A nanobody against a Bacteroidota cold-shock protein

The surface this nanobody covers is a stretch of strands and neighbouring loops on a cold-shock protein from Bacteroidota, where aromatic side chains lie among lysines and other polar residues. All structures and binding effects here are model predictions, and experiments might show something different.

Target sequence: MNKGVVKFFKEDKGYGFITNADTGQDIFFHVSDTKDQLFQNDEVTYEETRGKKGMQAINVKLDR

Starting nanobody: QVQLVESGGGLVQAGGSLRLSCAASGFTISGKYAGWYRQAPGKEREFVAAILEDDSDKYYADSVKGRFTISRDNAKNTVYLQMNSLKPEDTAVYYCAVFDIDDDDDGDYKAYWGQGTQVTVSS

Computed backbone of the complex, before any changes:
Amino acid sequence: MNKGVVKFFKEDKGYGFITNADTGQDIFFHVSDTKDQLFQNDEVTYEETRGKKGMQAINVKLDR
Amino acid sequence: QVQLVESGGGLVQAGGSLRLSCAASGFTISGKYAGWYRQAPGKEREFVAAILEDDSDKYYADSVKGRFTISRDNAKNTVYLQMNSLKPEDTAVYYCAVFDIDDDDDGDYKAYWGQGTQVTVSS
């Protein structure tokens, strides 16, 4: 499980980026992989995947 | 056949410059998200730069901001990464990626990745 902060979310295009809280690295996410409505600067938890769609964040949800 | 091919990597001394190219075939990159990522041996991959559907929307990792510039030439169907003031810490395999993102609510998208090009920065 990773923790990060939403760097931006382009709602009209359905994607954004998360900055990992520990490494400072950014990772792509698509809206279909989110569990909550997200806004810029929201603190989130997420998982990384290396599946058919490449390296991205999945199971993205607010870190209460 | 859909393909992304990176080129322009190599060995360069610290302070030097390189320009990476990512040529797409079998699909067009115009209007799509394109980005560069890198992975050093024994480390996790990291985001480097992105250019969004509009060429004016660009994003950079803090570690490269001010030194690297992403751009796109739609006529050549190619994404570029201009890397200036290179440091040994920039040594990595660089990958380009293009995301074909459907705007509808179904969440469909395709991701295309290149095979990578090695950049080695010596001190």

Numbering is sequential along each chain, with no antibody scheme applied. Each round changes the current lead, the best design so far, and is compared with it.

Round 1. Problem: Is it true that changing binder glutamate 53 to arginine, aspartate 102 to proline and tyrosine 109 to serine leaves predicted binding unaffected? Solution: No, it drops, and the changes are discarded. In the lead, Glu53 in CDR2 hydrogen-bonds to target Tyr15, while Tyr109 in CDR3 lies against target Phe28, His30, Lys53 and Gln56. Asp102 has no lasting contact. The variant cannot be placed reliably, and no single change can be blamed.

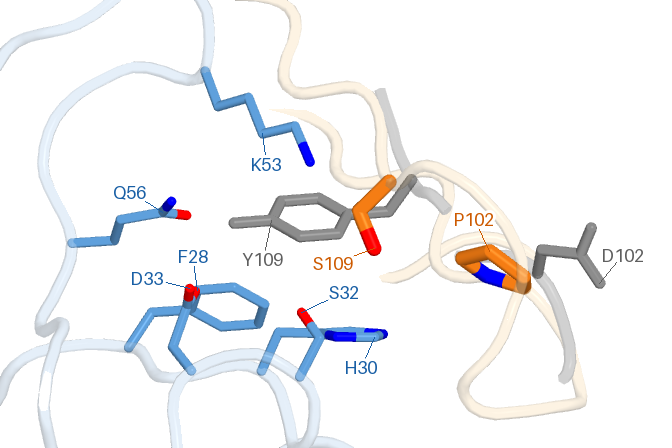
Tyrosine 109 to serine and aspartate 102 to proline are overlaid on the earlier pose, old side chains gray and new orange, with target residues including Phe28, His30 and Gln56 in blue. These views use one predicted model apiece and draw its polar contacts as dashes; the text follows the consensus of the predictions, so the two can differ.

Round 2. Problem: Does changing binder tyrosine 109 to aspartate weaken the modelled interaction? Solution: No, it is essentially unaffected, and the lead stays. Aspartate gives up the ring, and its charge might compensate near target Lys53, but the pose is too uncertain to explain the tie.

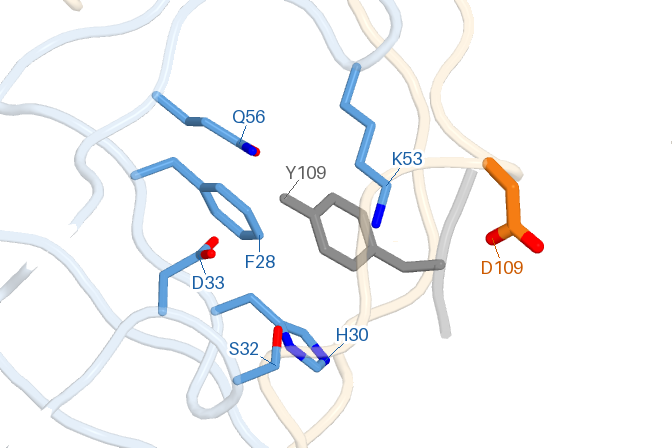
Tyrosine 109 to aspartate is overlaid on the earlier pose near target Phe28, His30 and Lys53.

Round 3. Problem: Is binder tyrosine 109 to tryptophan a predicted gain, loss or wash? Solution: A loss, so tyrosine stays. Tryptophan is aromatic but bulkier, and may not reproduce tyrosine's hydrogen bond to target Gln56. No dependable pose emerges to check this.

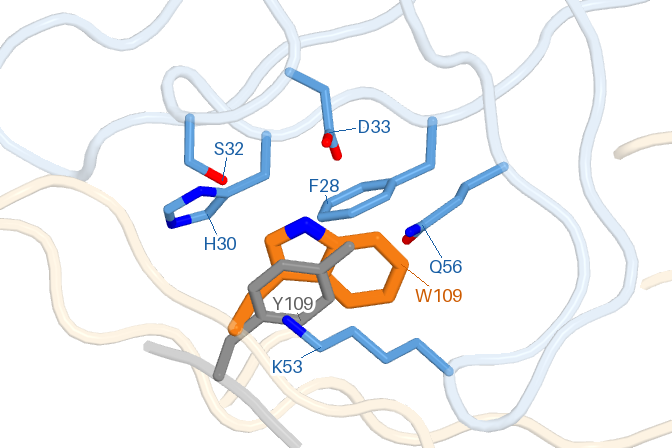
Tyrosine 109 to tryptophan is overlaid on the earlier pose near target Phe28, His30 and Gln56.

Round 4. Problem: Is changing binder tyrosine 109 to threonine likely to gain or lose affinity? Solution: It is predicted to lose affinity and is dropped. Threonine keeps a hydroxyl on a much shorter side chain. Its placement is unresolved, and lost reach cannot be the whole explanation, since the short aspartate ties.

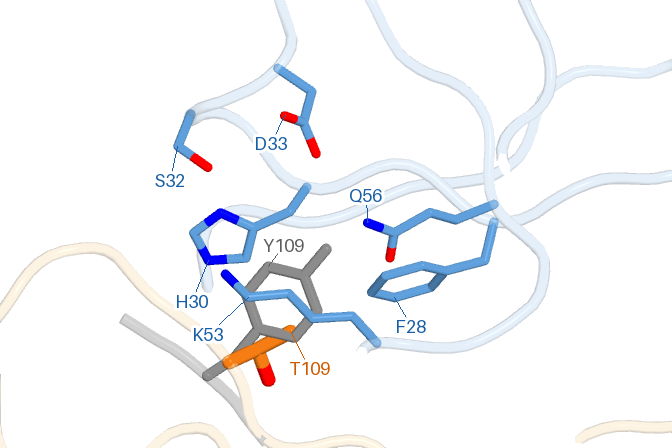
Tyrosine 109 to threonine is overlaid on the earlier pose near target Phe28, His30 and Gln56.

Round 5. Problem: True or false: changing binder tyrosine 59 to tryptophan gives looser predicted binding than the current lead's. Solution: True, and the lead stands. Tyr59 in CDR2 rests against target Phe8. The larger ring may fit poorly there, though the model settles on no clear arrangement.

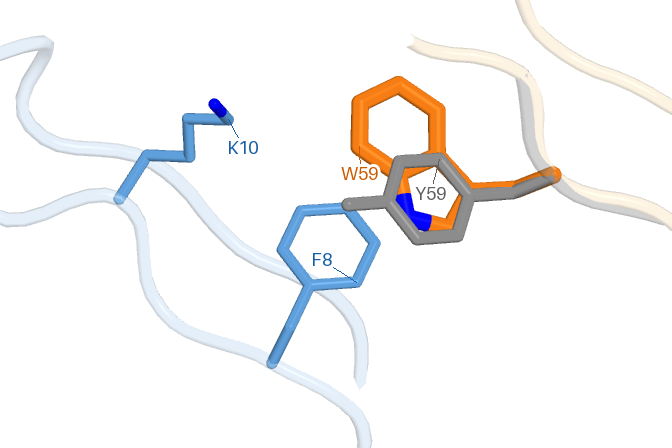
Tyrosine 59 to tryptophan is overlaid on the earlier pose near target Phe8 and Lys10.

Round 6. Problem: Would changing binder phenylalanine 99 to methionine, isoleucine 101 to arginine and tyrosine 109 to lysine leave binding unaffected? Solution: No, predicted binding drops, and none is kept. All three original CDR3 residues touch target Phe28. Replacing them removes rings and brings positive charge toward a lysine-rich surface, a plausible cost, but the pose is unreliable and the effects are inseparable.

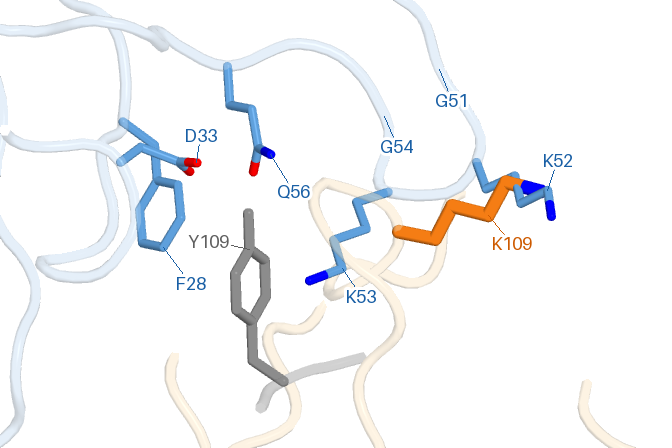
Tyrosine 109 to lysine is overlaid on the earlier pose near target Phe28, Lys52 and Lys53.

Round 7. Problem: Does changing binder tyrosine 59 to phenylalanine weaken the interaction? Solution: Yes, the model predicts weakening, so tyrosine remains. Only the hydroxyl is removed, which suggests that it matters. The lead's packing against target Phe8 does not reveal why, and the variant has no trustworthy pose.

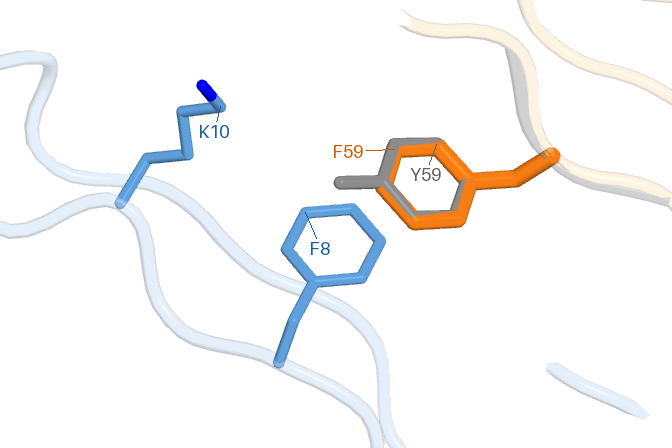
Tyrosine 59 to phenylalanine is overlaid on the earlier pose near target Phe8 and Lys10.

Round 8. Problem: Do binder tyrosine 33 to methionine, isoleucine 101 to phenylalanine and aspartate 104 to serine add up to a gain, loss or wash? Solution: A large predicted gain, and all three enter the current lead. Met33 in CDR1 keeps tyrosine's contacts with target Tyr15 and Phe17. Phe101 keeps target Tyr15 and Phe28 and also reaches His30, so a ring plausibly suits this aromatic patch. Position 104 makes no lasting contact either way. Binder Asp62 and Asp102 gain salt bridges to target Lys7 and Lys13 respectively, while binder Arg45, Glu46 and Phe99 lose packing. The credit belongs to the set.

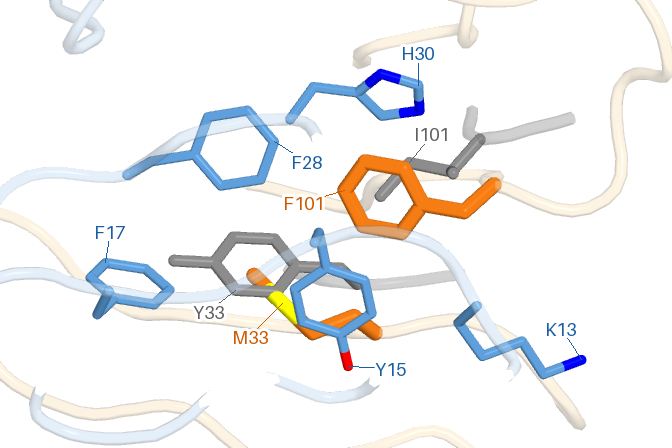
Isoleucine 101 to phenylalanine and tyrosine 33 to methionine are shown with target Tyr15, Phe17, Phe28 and His30.

Round 9. Problem: Is changing binder tyrosine 59 to isoleucine, glycine 107 to serine and alanine 111 to aspartate likely to gain or lose affinity? Solution: The prediction is a loss, and the lead holds. Ile59 keeps target Phe8 but trades Lys7 for Phe17, and the backbone of binder Tyr60 loses its hydrogen bond to that lysine. In CDR3, Ser107 only grazes the target, and Asp111 packs against target Lys53 as alanine does, without forming a salt bridge. Any of the three could be responsible.

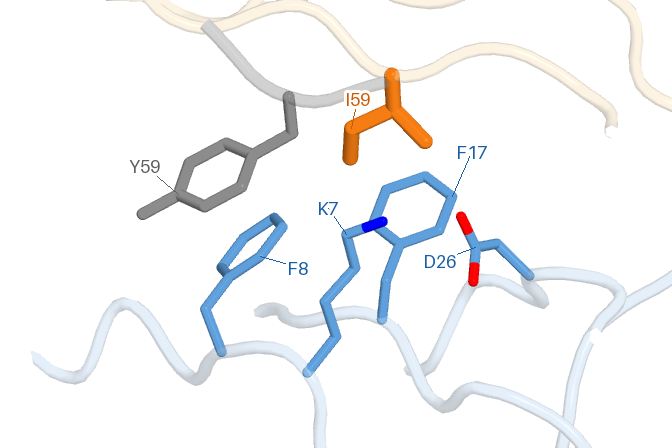
Tyrosine 59 to isoleucine is shown with target Lys7, Phe8 and Phe17.

Round 10. Problem: True or false: changing binder phenylalanine 99 to isoleucine and glycine 107 to serine loosens predicted binding. Solution: True, so neither is kept. Ile99 reaches target Phe28, whereas Phe99 only brushes target Lys53, and binder Leu52 gains packing on target Lys10. However, Ser107 has no lasting contact, binder Tyr109 leaves target Lys53, and the salt bridge from binder Asp102 to target Lys13 disappears. CDR3 may be shifting unfavorably.

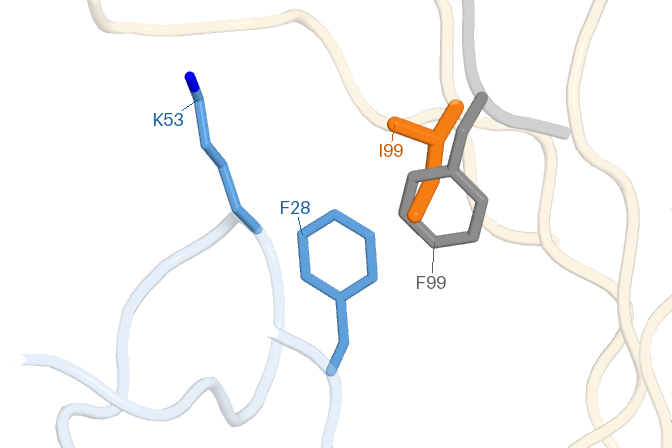
Phenylalanine 99 to isoleucine is shown with target Phe28 and Lys53.

Round 11. Problem: Is it true that changing binder glycine 31 to aspartate and phenylalanine 99 to tyrosine leaves binding unaffected? Solution: No, predicted binding rises, and both join the current lead. Tyr99 sets its ring against target Phe28, although binder Asp102 loses its salt bridge to target Lys13. Position 31 in CDR1 has no steady contact before or after. The ring packing is a tempting explanation, but Ile99 also reaches Phe28 in a losing variant, and Asp31 could act indirectly.

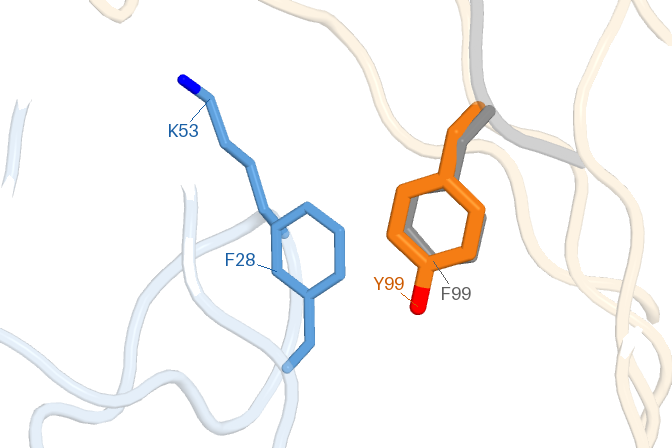
Phenylalanine 99 to tyrosine is shown with target Phe28 and Lys53.

Round 12. Problem: Does changing binder tyrosine 59 to leucine weaken the modelled interaction? Solution: Yes, and the change is dropped. Leucine touches target Lys7 and Phe17 as well as Phe8, and binder Trp113 gains target Gly54. But the salt bridge from binder Asp57 to target Lys10 goes, as do backbone hydrogen bonds from binder Tyr60 and Gly107 to target Lys7 and Lys53 respectively. Tyrosine may help hold the surrounding polar contacts in place.

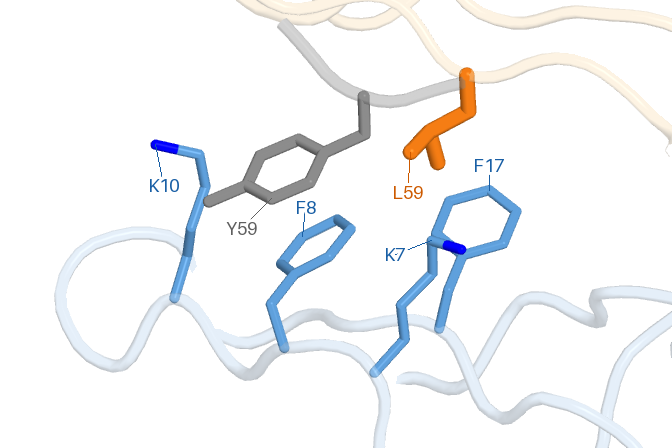
Tyrosine 59 to leucine is shown with target Lys7, Phe8, Lys10 and Phe17.

Round 13. Problem: Are binder leucine 52 to isoleucine and aspartate 106 to glycine together a gain, loss or wash? Solution: A predicted loss, leaving the lead as it is. Ile52 in CDR2 keeps leucine's contacts with target Phe8, Lys10 and Tyr15, but neighbouring binder Glu53 loses its packing and hydrogen bond with Tyr15. Gly106 gives up a faint touch on target Ser32. Isoleucine's branching near the backbone might disturb CDR2, or glycine might loosen CDR3.

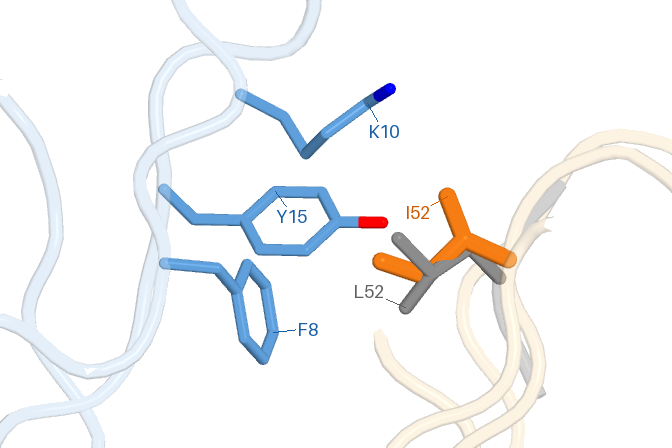
Leucine 52 to isoleucine is shown with target Phe8, Lys10 and Tyr15.

Round 14. Problem: Is changing binder tyrosine 59 to phenylalanine and phenylalanine 101 to tyrosine likely to gain or lose affinity? Solution: A large loss is predicted, and both are discarded. The first change is already unfavorable alone in round 7. The second adds a hydroxyl where Phe101 meets target Tyr15, Phe28 and His30, which could crowd the patch, but no reliable pose is available to show its share.

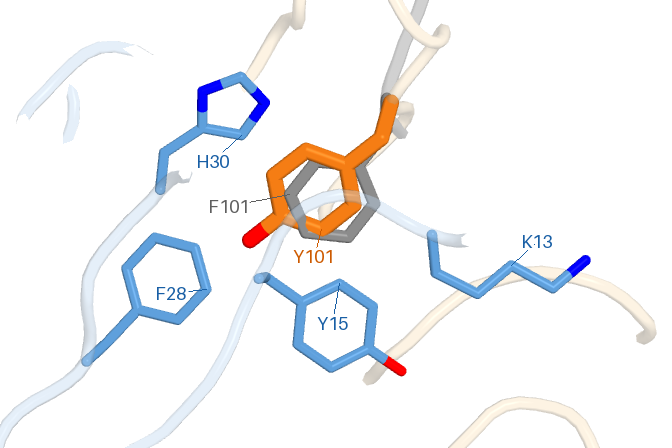
Phenylalanine 101 to tyrosine is shown with target Tyr15, Phe28 and His30.

Round 15. Problem: True or false: changing binder tyrosine 109 to valine gives looser predicted binding. Solution: True, and tyrosine stays. Valine still touches target Phe28 and His30, and a backbone hydrogen bond to target Gln56 replaces tyrosine's side-chain one. Binder positions 107, 109 and 111 all lose their hold on target Lys53. A new salt bridge to that lysine from binder Asp108, plus packing of binder Arg45 on target Met55, apparently falls short of compensating.

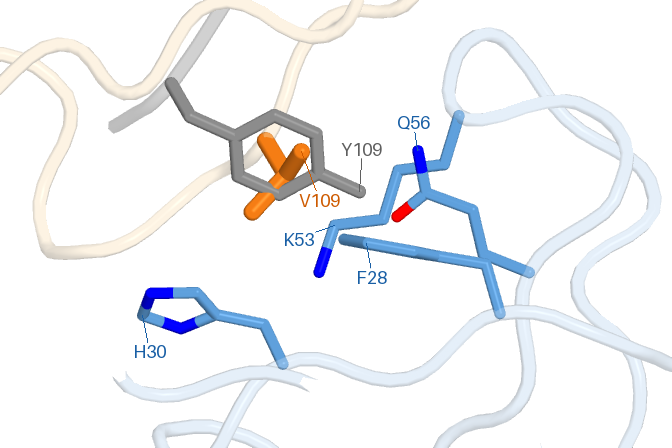
Tyrosine 109 to valine is shown with target Phe28, His30, Lys53 and Gln56.

Round 16. Problem: Would changing binder tyrosine 59 to aspartate and glycine 107 to asparagine leave binding unaffected? Solution: No, predicted binding falls sharply, and neither is kept. Asp59 still touches target Phe8 and forms a salt bridge with target Lys7, but it also sits close to the like charge of target Asp26. Asn107 loses glycine's backbone hydrogen bond to target Lys53 and only skims target His30 and Ser32. Repulsion and the lost bond may both contribute.

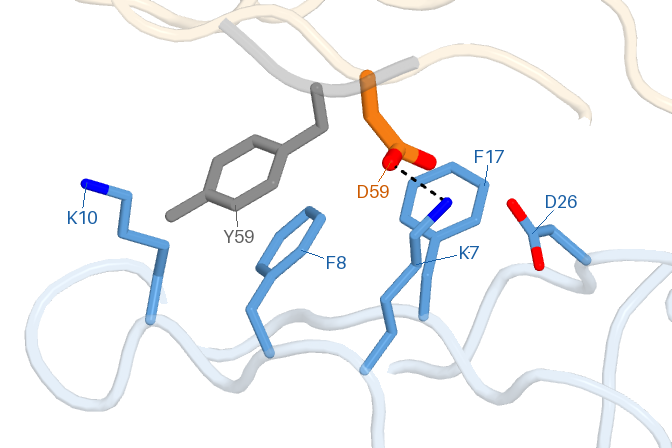
Tyrosine 59 to aspartate is shown with target Lys7, Phe8 and Asp26.

Round 17. Problem: Does changing binder alanine 111 to valine weaken the interaction? Solution: No, the modelled interaction tightens greatly, and valine is kept. Like alanine, it packs against target Lys53, while binder Trp113 gains a hydrogen bond to the backbone of target Lys52. The larger nonpolar side chain probably fits better along the lysine's hydrocarbon stem and steadies this end of CDR3. Here a single change accounts for the result.

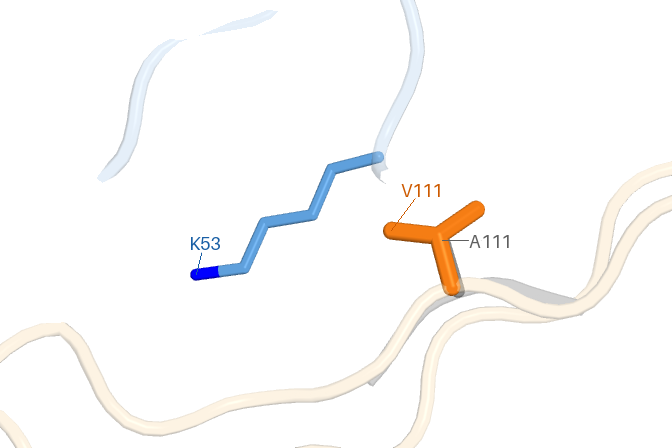
Alanine 111 to valine is shown with target Lys53.

The best design overall comes from round 17 and carries Asp31, Met33, Tyr99, Phe101, Ser104 and Val111. It is predicted to bind far better than the start, with a confidently modelled interface.

Final nanobody: QVQLVESGGGLVQAGGSLRLSCAASGFTISDKMAGWYRQAPGKEREFVAAILEDDSDKYYADSVKGRFTISRDNAKNTVYLQMNSLKPEDTAVYYCAVYDFDDSDDGDYKVYWGQGTQVTVSS

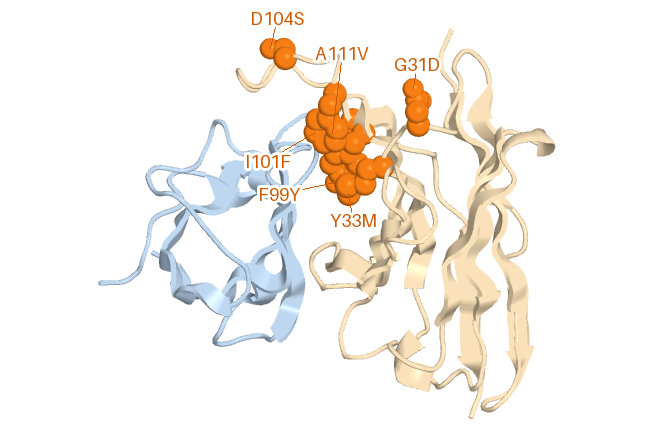
The whole final complex is shown with the target pale blue, the binder pale orange and the side chains that differ from the start as orange spheres.

The predictions favor a binder that covers target Tyr15, Phe17, Phe28 and His30 with nonpolar and aromatic side chains: methionine at 33, tyrosine at 99 and phenylalanine at 101, each introduced alongside other changes. At target Lys53 they favor a compact nonpolar valine at binder 111, with backbone hydrogen bonds from Gly107 and Tyr109. By target Phe8 they favor Leu52 and especially Tyr59. Around the edge, binder Asp57 and Asp62 pair with target Lys10 and Lys7, and binder Glu53 hydrogen-bonds to target Tyr15.

The predictions argue against replacing binder Tyr59, even with another aromatic residue, and against replacing Tyr109, where only aspartate ties and its pose is uncertain. Acid close to target Asp26 and side chains at binder 107 also look risky, though neither is tested alone. An extra contact or salt bridge appears to be a poor trade when the neighbouring hydrogen bonds are lost.